# Side-chain swaps in a minibinder against a DUF2617 domain-containing protein

The surface that the binder covered on its target, a DUF2617 domain-containing protein, was formed by several strands, their adjoining loops and a short stretch of helix. It included a cluster of aromatic and other nonpolar side chains, along with loops bearing acidic residues.

Target sequence: MTDPDPHLIDPALLPTPFTAAEIRDAIGNGTTIHLLLEGPDGPLGEHVNRYHDVDDEGATLDRWSVEDPKAVVSNRVTWLELQGHSAFDPETTSVSTVSLTTPLGALTCRRYDTVDGVFWFSVDHPGMPVQFESDGLRTTVLSIERD

Starting minibinder, 94 residues: MKLKLKAPPLEEGEYSLSNGYKVKLKSDSVEIDGVVYPITEEDLEKLDKEGRIELKDGEIVIILRENEKGEEIAVVFIVKPWSLNVFRFRVERE

The predicted pose of the binder on its target:
Amino acid sequence: MTDPDPHLIDPALLPTPFTAAEIRDAIGNGTTIHLLLEGPDGPLGEHVNRYHDVDDEGATLDRWSVEDPKAVVSNRVTWLELQGHSAFDPETTSVSTVSLTTPLGALTCRRYDTVDGVFWFSVDHPGMPVQFESDGLRTTVLSIERD
Amino acid sequence: MKLKLKAPPLEEGEYSLSNGYKVKLKSDSVEIDGVVYPITEEDLEKLDKEGRIELKDGEIVIILRENEKGEEIAVVFIVKPWSLNVFRFRVERE
Repeated sequence: MTDPDPHLIDPALLPTPFTAAEIRDAIGNGTTIHLLLEGPDGPLGEHVNRYHDVDDEGATLDRWSVEDPKAVVSNRVTWLELQGHSAFDPETTSVSTVSLTTPLGALTCRRYDTVDGVFWFSVDHPGMPVQFESDGLRTTVLSIERD
Repeated sequence: MKLKLKAPPLEEGEYSLSNGYKVKLKSDSVEIDGVVYPITEEDLEKLDKEGRIELKDGEIVIILRENEKGEEIAVVFIVKPWSLNVFRFRVERE
């Protein structure tokens, strides 16, 4: 019996760029991520993803638009669910390594070209993609602040 | 008093998506890019009483709140793994 690969959450899908444990360690006791949403004609707004109330299984994720911070979407998430968001179909996904200039700096990224969009994951920032494009829109991480 | 949701979006500062991502909100449904998600009478009562409902297993969240002008609005979130799309609609009450 071989040891399971923690990057493989489904044998029908590609290995994920990060494991649940790597995402948990990156979030730590809590993390706030600021995001920019852009369309073809320029910026559309900023959003915040805030992880807090962290335990071994997961965290509370609060999300809001900077323009309307009283309207908050809040839900409990597990580290395994967060890992699963980057499990893509091998038949329709190409993976490459690229250099990407971002507000976080120049980053070496694993780039996933999928039917749902393009996603750039940086080994320096386990978790969500540091940039992604979907439905003609681009989302870019502006900053990551750890508690 | 009955809560009545009304389209279209009504105010400066609303988010709009340049790719034609369209949301239509009524008392009995929300339509997202042509796909209709029902809002049941129970959902509407929960929205009125609690100020928040979820549809499609949490992928669509609707919240009632007051804007900066003191007007009641409905805020529709389309919840994605890492981001949100946000739309604002006026609320009428009968």

All structures and effects on binding described here were computed predictions, not measurements. Each variant was built on, and compared with, the best design so far, called the template. Swaps always refer to binder residues.

## The binder's contact strands and the loop around Trp82

Val79Ala shortened a strand residue that only grazed target Arg63 and Val73. Model output indicated essentially unaltered binding, and the template was retained. Ala79 still grazed Arg63, while binder Pro81 lost its backbone hydrogen bond to that residue. The valine's extra methyl groups apparently contributed little.

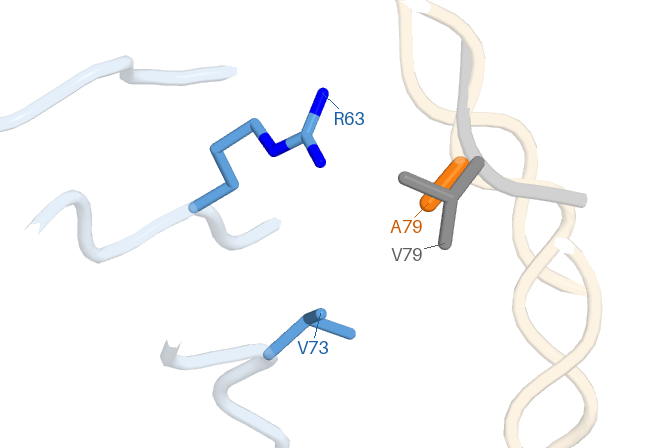
Val79Ala beside target Arg63 and Val73, with the old side chain in gray, the new one in orange and target residues in blue. Here and below, any dashes link polar atoms that lie close in one sampled model; some don't hold up in repeat predictions, and the text doesn't count them.

Ile63Trp/Lys80Phe replaced a strand isoleucine in light contact with target Val72, and a loop lysine that made a backbone hydrogen bond to target Arg63 and a salt bridge with target Asp135. The pair yielded a binder predicted to grip far less firmly than the template. No reliable pose emerged. Loss of the salt bridge or crowding by either aromatic ring could have been responsible.

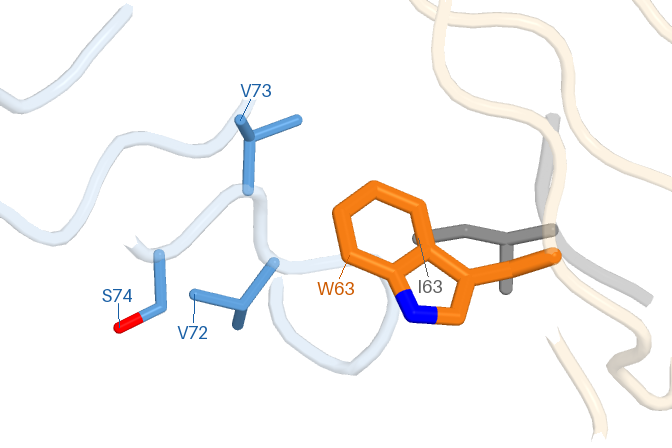
Ile63Trp, laid onto the template's pose, near target Val72, Val73 and Ser74.

Val75Leu/Phe77Arg altered one strand, where the valine brushed target Asp68 and the phenylalanine rested on target Ala71 and Val73. The variant was dropped, with far worse predicted binding. Its placement was uncertain. A flexible, charged arginine probably suited these small nonpolar residues poorly, although the leucine may have shared the blame.

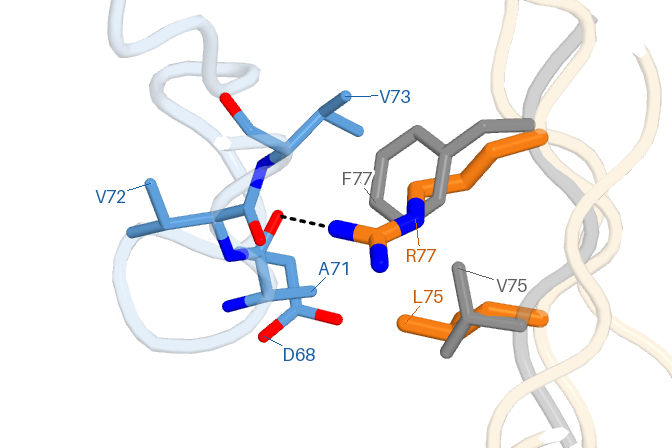
Val75Leu/Phe77Arg with target Asp68, Ala71, Val72 and Val73.

Pro81Glu replaced a loop proline that lay against target His85 and hydrogen-bonded through its backbone to target Arg63. Checked in silico, it looked like a large downgrade. The complex could not be modelled with confidence. Glutamate may have loosened the turn while bringing an unfavorable negative charge to a loop that bordered target Asp135.

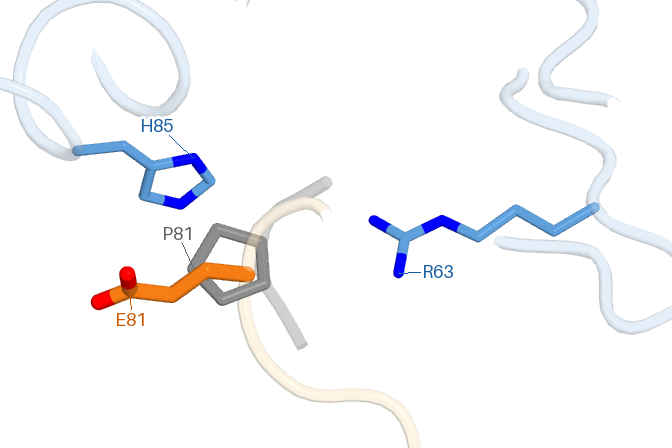
Pro81Glu with target Arg63 and His85.

## The target's leucine patch and aromatic cluster

Leu17Tyr/Val86Leu changed a loop leucine that skimmed target Leu44 and a strand valine that skimmed target His47 and Ser65. Modelled binding was about the same, so neither swap was kept. Tyr17 settled against target Leu37 and Leu44, while Leu86 only just reached Ser65. The added packing either mattered little or was offset by the second swap.

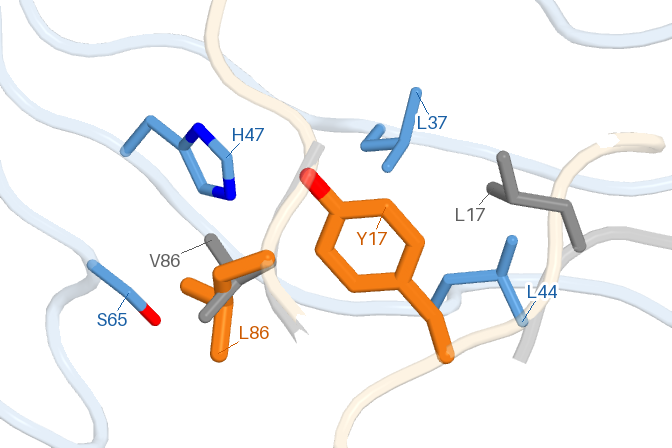
Leu17Tyr/Val86Leu near target Leu37, Leu44, His47 and Ser65, with the template laid onto the new pose.

Trp82Val/Ser83Thr altered adjacent loop residues. The tryptophan nestled among target His85, Phe119, Phe121, Met128, Pro129 and Phe132, with a backbone hydrogen bond to target Asn49; the serine lightly touched target Arg63, Phe132 and Thr139. The resulting binder was expected to hold far less firmly. It had no dependable pose. Valine was probably too small to fill the space left by the indole ring, though the threonine's effect was not separated.

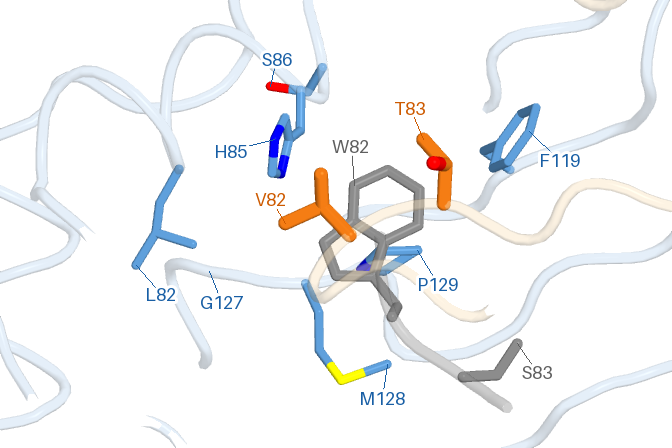
Trp82Val/Ser83Thr with target residues including His85, Phe119, Met128 and Pro129.

Asn19Ala removed a loop amide in marginal contact with target Asp135 and Leu137. The variant brought no appreciable predicted gain or loss, and the template stood. Ala19 made equally faint contact with target Leu44 and Leu137, suggesting a peripheral position.

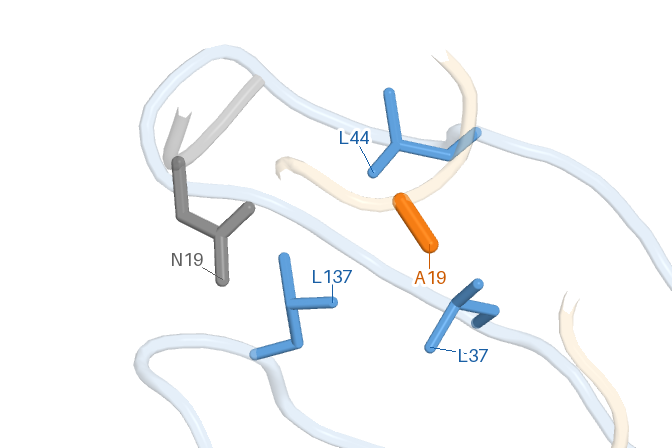
Asn19Ala near target Leu37, Leu44 and Leu137, with the template laid onto the new pose.

## The strands facing target Arg63 to Val73

Phe77Gln/Val86Ile exchanged the ring resting on target Ala71 and Val73 for an amide, and enlarged the valine bordering target His47 and Ser65. In silico, this looked like a downgrade. No trustworthy pose was obtained. Since leucine at binder position 86 had appeared tolerable, loss of the ring was the likelier cause, though not an isolated one.

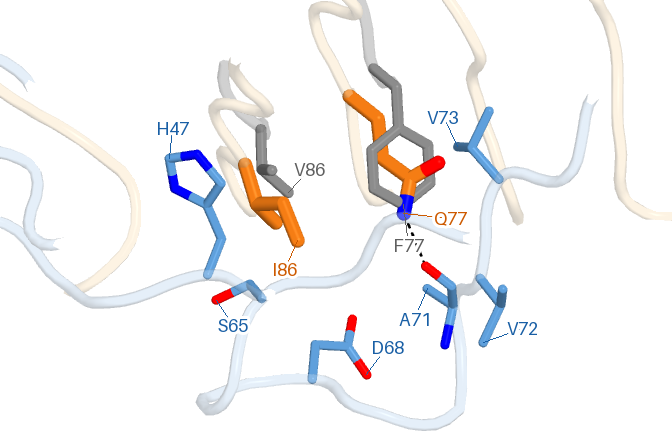
Phe77Gln/Val86Ile with target residues including His47, Ser65, Ala71 and Val73.

Phe77His changed only the strand residue lying on target Ala71 and Val73. Model output showed improved binding, and this variant became the template. His77 kept the packing against Val73. Unlike arginine and glutamine, histidine preserved a flat aromatic ring, and its smaller, more polar ring may have suited this spot better than phenylalanine's. The contacts alone did not explain the gain.

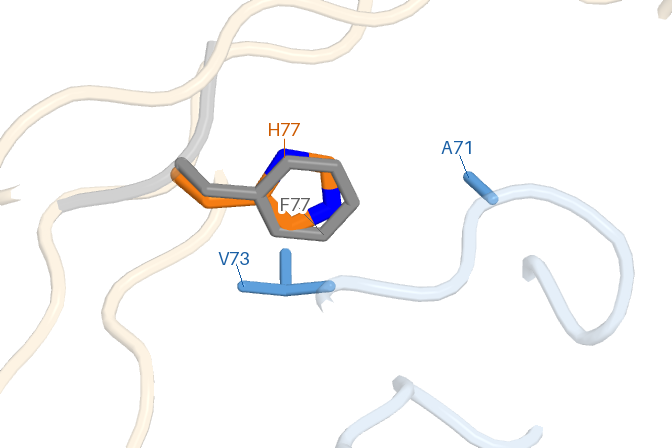
Phe77His with target Ala71 and Val73.

Arg88Lys replaced a strand arginine that, in this template, formed salt bridges with target Glu67 and Asp68. It yielded a binder predicted to grip far less firmly. Lys88 scarcely reached Asp68, and the binder shifted on the target. Positive charge alone seemed insufficient: arginine's longer reach and broad guanidinium group probably allowed it to engage both carboxylates.

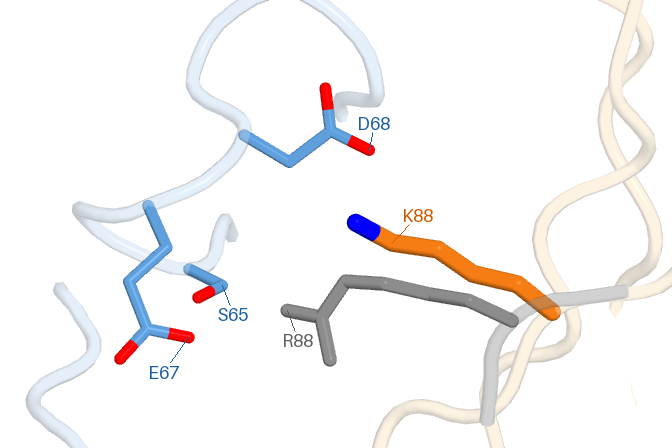
Arg88Lys with target Ser65, Glu67 and Asp68.

Leu84Gly removed a strand side chain that leaned on target Arg63 and Val73, at a residue whose backbone hydrogen-bonded to target His47. The variant was discarded, as its computed binding was much worse. Its position on the target was unresolved. Glycine likely left a gap in the packing and made the strand too flexible to hold its hydrogen bond.

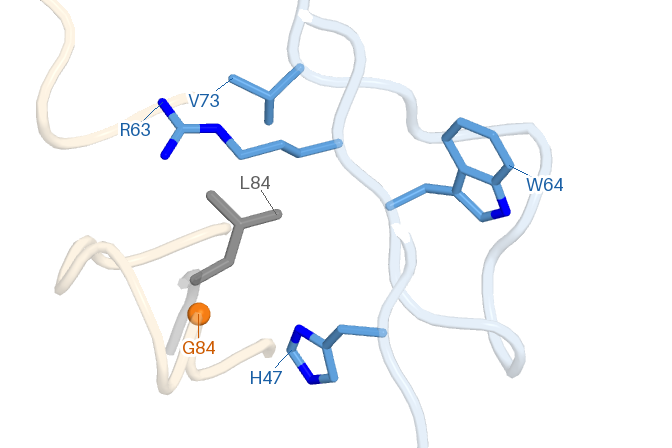
Leu84Gly, laid onto the template's pose, with target His47, Arg63, Trp64 and Val73.

## The flanks of the binder's Trp82 loop and the interface rim

Pro81Lys/Asn85His replaced the loop proline that contacted target Arg63 and His85, and a strand asparagine that grazed target Asp135 and Leu137. Checked computationally, the pair looked like an upgrade and was carried forward. Lys81 lay against target His85 and hydrogen-bonded to its backbone. The binder's own new His85 pressed on target Asp135 and Leu137, and binder Leu84 gained contact with target Trp64. Both swaps added plausible interactions, so neither could be credited alone.

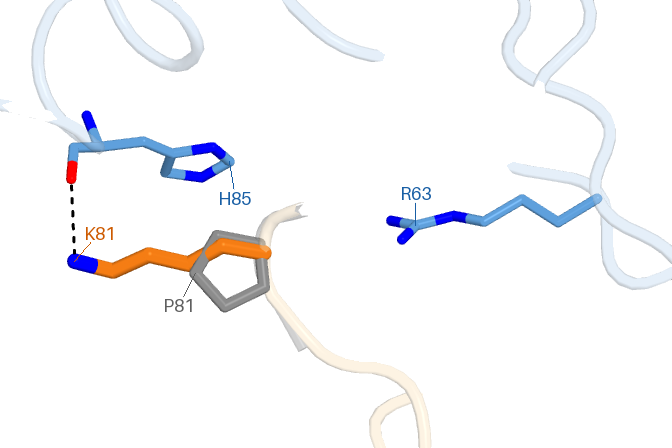
Pro81Lys with target Arg63 and His85.

Pro8Glu/Arg65Glu changed two strand residues: a proline with no persistent target contact, and an arginine that lay against target Asp68 in a salt bridge. Modelled binding improved, and both swaps entered the template. Glu65 now rested on target Lys70 and Ala71, whereas Glu8 made no lasting contact. An acid may have suited the neighborhood of Lys70, with binder Arg88 still available to pair with Asp68. An indirect contribution from Glu8 remained possible.

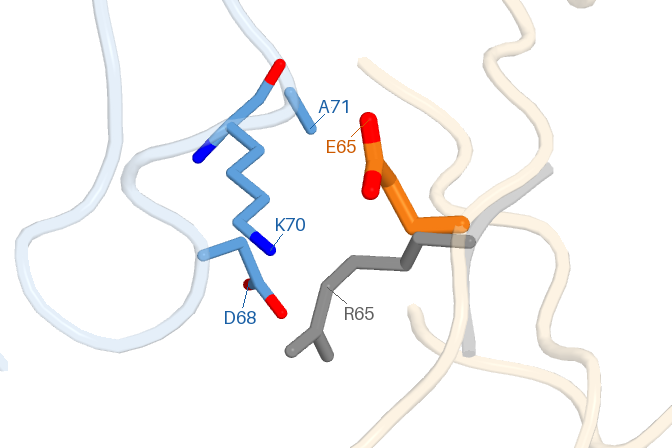
Arg65Glu with target Asp68, Lys70 and Ala71.

Tyr15His replaced a loop tyrosine that sat against target Leu44. The resulting binder was predicted to grip about as firmly, leaving the template unchanged. His15 had no stable target contact. Binder Tyr21 gained packing and a hydrogen bond with target Asp135, while binder Lys80 lost its salt bridge to that aspartate and binder His85 its packing there. These and other rearrangements may have cancelled out.

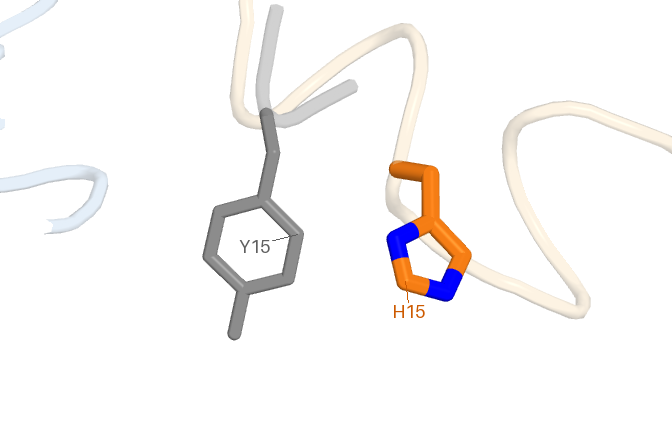
Tyr15His, with the template laid onto the new pose and no target residue near enough to be drawn.

Lys81Gly removed the loop side chain that packed against target His85 and bonded to its backbone. The variant was rejected, with much poorer predicted binding. Gly81 made only a backbone hydrogen bond to target Arg63, and binder Glu65 left target Lys70 and Ala71 to approach the like-charged target Asp68. Taken with the proline and glutamate results, this suggested that position 81 needed to pack against target His85 without carrying a negative charge.

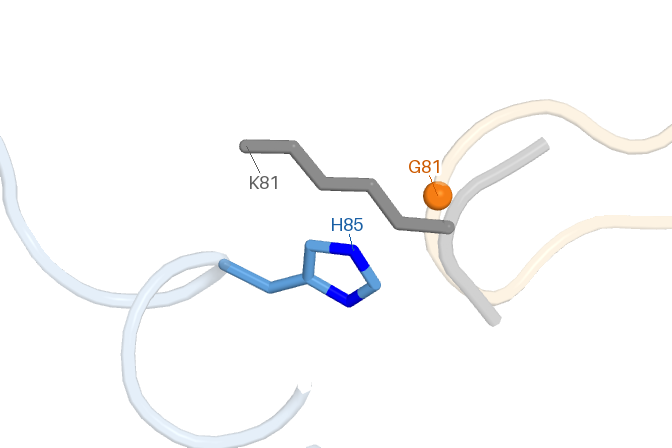
Lys81Gly beside target His85.

## The pocket around binder Trp82

Glu65Gln/Trp82Pro neutralized the strand residue on target Lys70 and Ala71, and replaced the loop tryptophan seated in the aromatic cluster. In silico, it looked like a severe downgrade. No convincing pose was found. Proline lacks both the indole's bulk and a backbone NH, so it probably disrupted the packing and perhaps the bond to target Asn49. The glutamine's share was unknown.

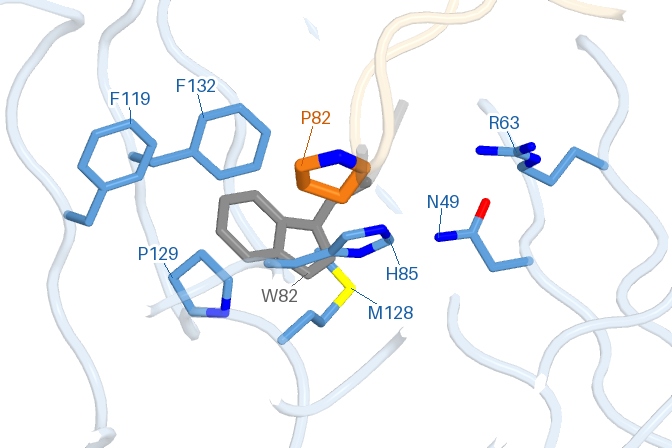
Trp82Pro, laid onto the template's pose, with target residues including Asn49, His85, Phe119 and Phe132.

Ser16Phe/Trp82Leu changed a loop serine without steady target contact, together with the same pocket-filling tryptophan. Model output indicated impaired binding, and the template was kept. Phe16 did not engage the target. Leu82 still reached target Phe119, Pro129 and Phe132, but lost the packing on target His85, Phe121 and Met128 and the bond to target Asn49. Binder Lys80 also lost its salt bridge. Partial filling of the pocket may explain why this variant suffered less than those with valine or proline, although each carried a second swap.

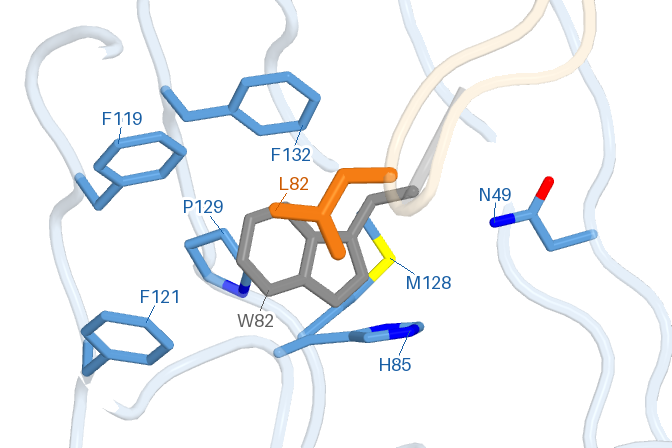
Trp82Leu with target Asn49, His85, Phe119, Phe121, Met128, Pro129 and Phe132.

## The interface as a whole

The best design carried Pro8Glu/Arg65Glu/Phe77His/Pro81Lys/Asn85His. Its predicted binding was far better than that of the starting design, and its interface was modelled with confidence.

Final sequence: MKLKLKAEPLEEGEYSLSNGYKVKLKSDSVEIDGVVYPITEEDLEKLDKEGRIELKDGEIVIILEENEKGEEIAVVHIVKKWSLHVFRFRVERE

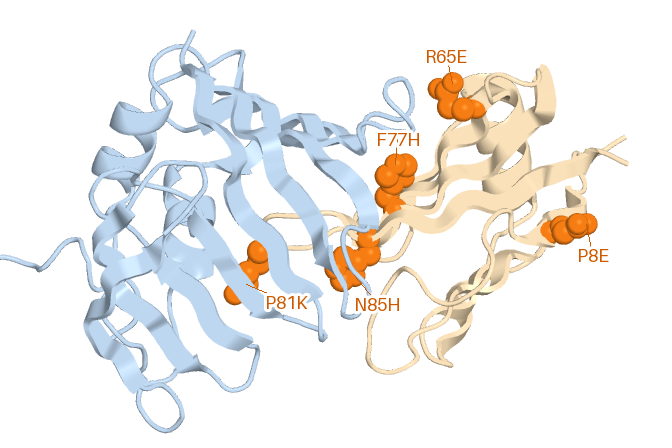
The final complex, with the target in pale blue, the binder in pale orange and side chains that differ from the start as orange spheres.

The predictions favored a binder anchored by tryptophan at position 82, filling the target's aromatic cluster, and by arginine at 88, bridging target Glu67 and Asp68. Between these they favored a nonpolar side chain such as leucine at 84, against target Arg63 and Trp64. Position 77 did best with a small aromatic ring: in the final complex, histidine covered target Val73 and hydrogen-bonded to the backbone of target Ala71. Lysine suited position 81, against target His85. Support for lysine at 80 and histidine at 85, both beside target Asp135, and for glutamate at 65, beside target Lys70, came only from paired swaps.

The swaps tried at binder positions 15, 17, 19 and 79 offered no predicted benefit. The changes to avoid, by these predictions, were a smaller residue at 82, glycine at 81 or 84, an acid at 81, probably the loss of the ring at 77, and even the charge-preserving exchange of arginine for lysine at 88.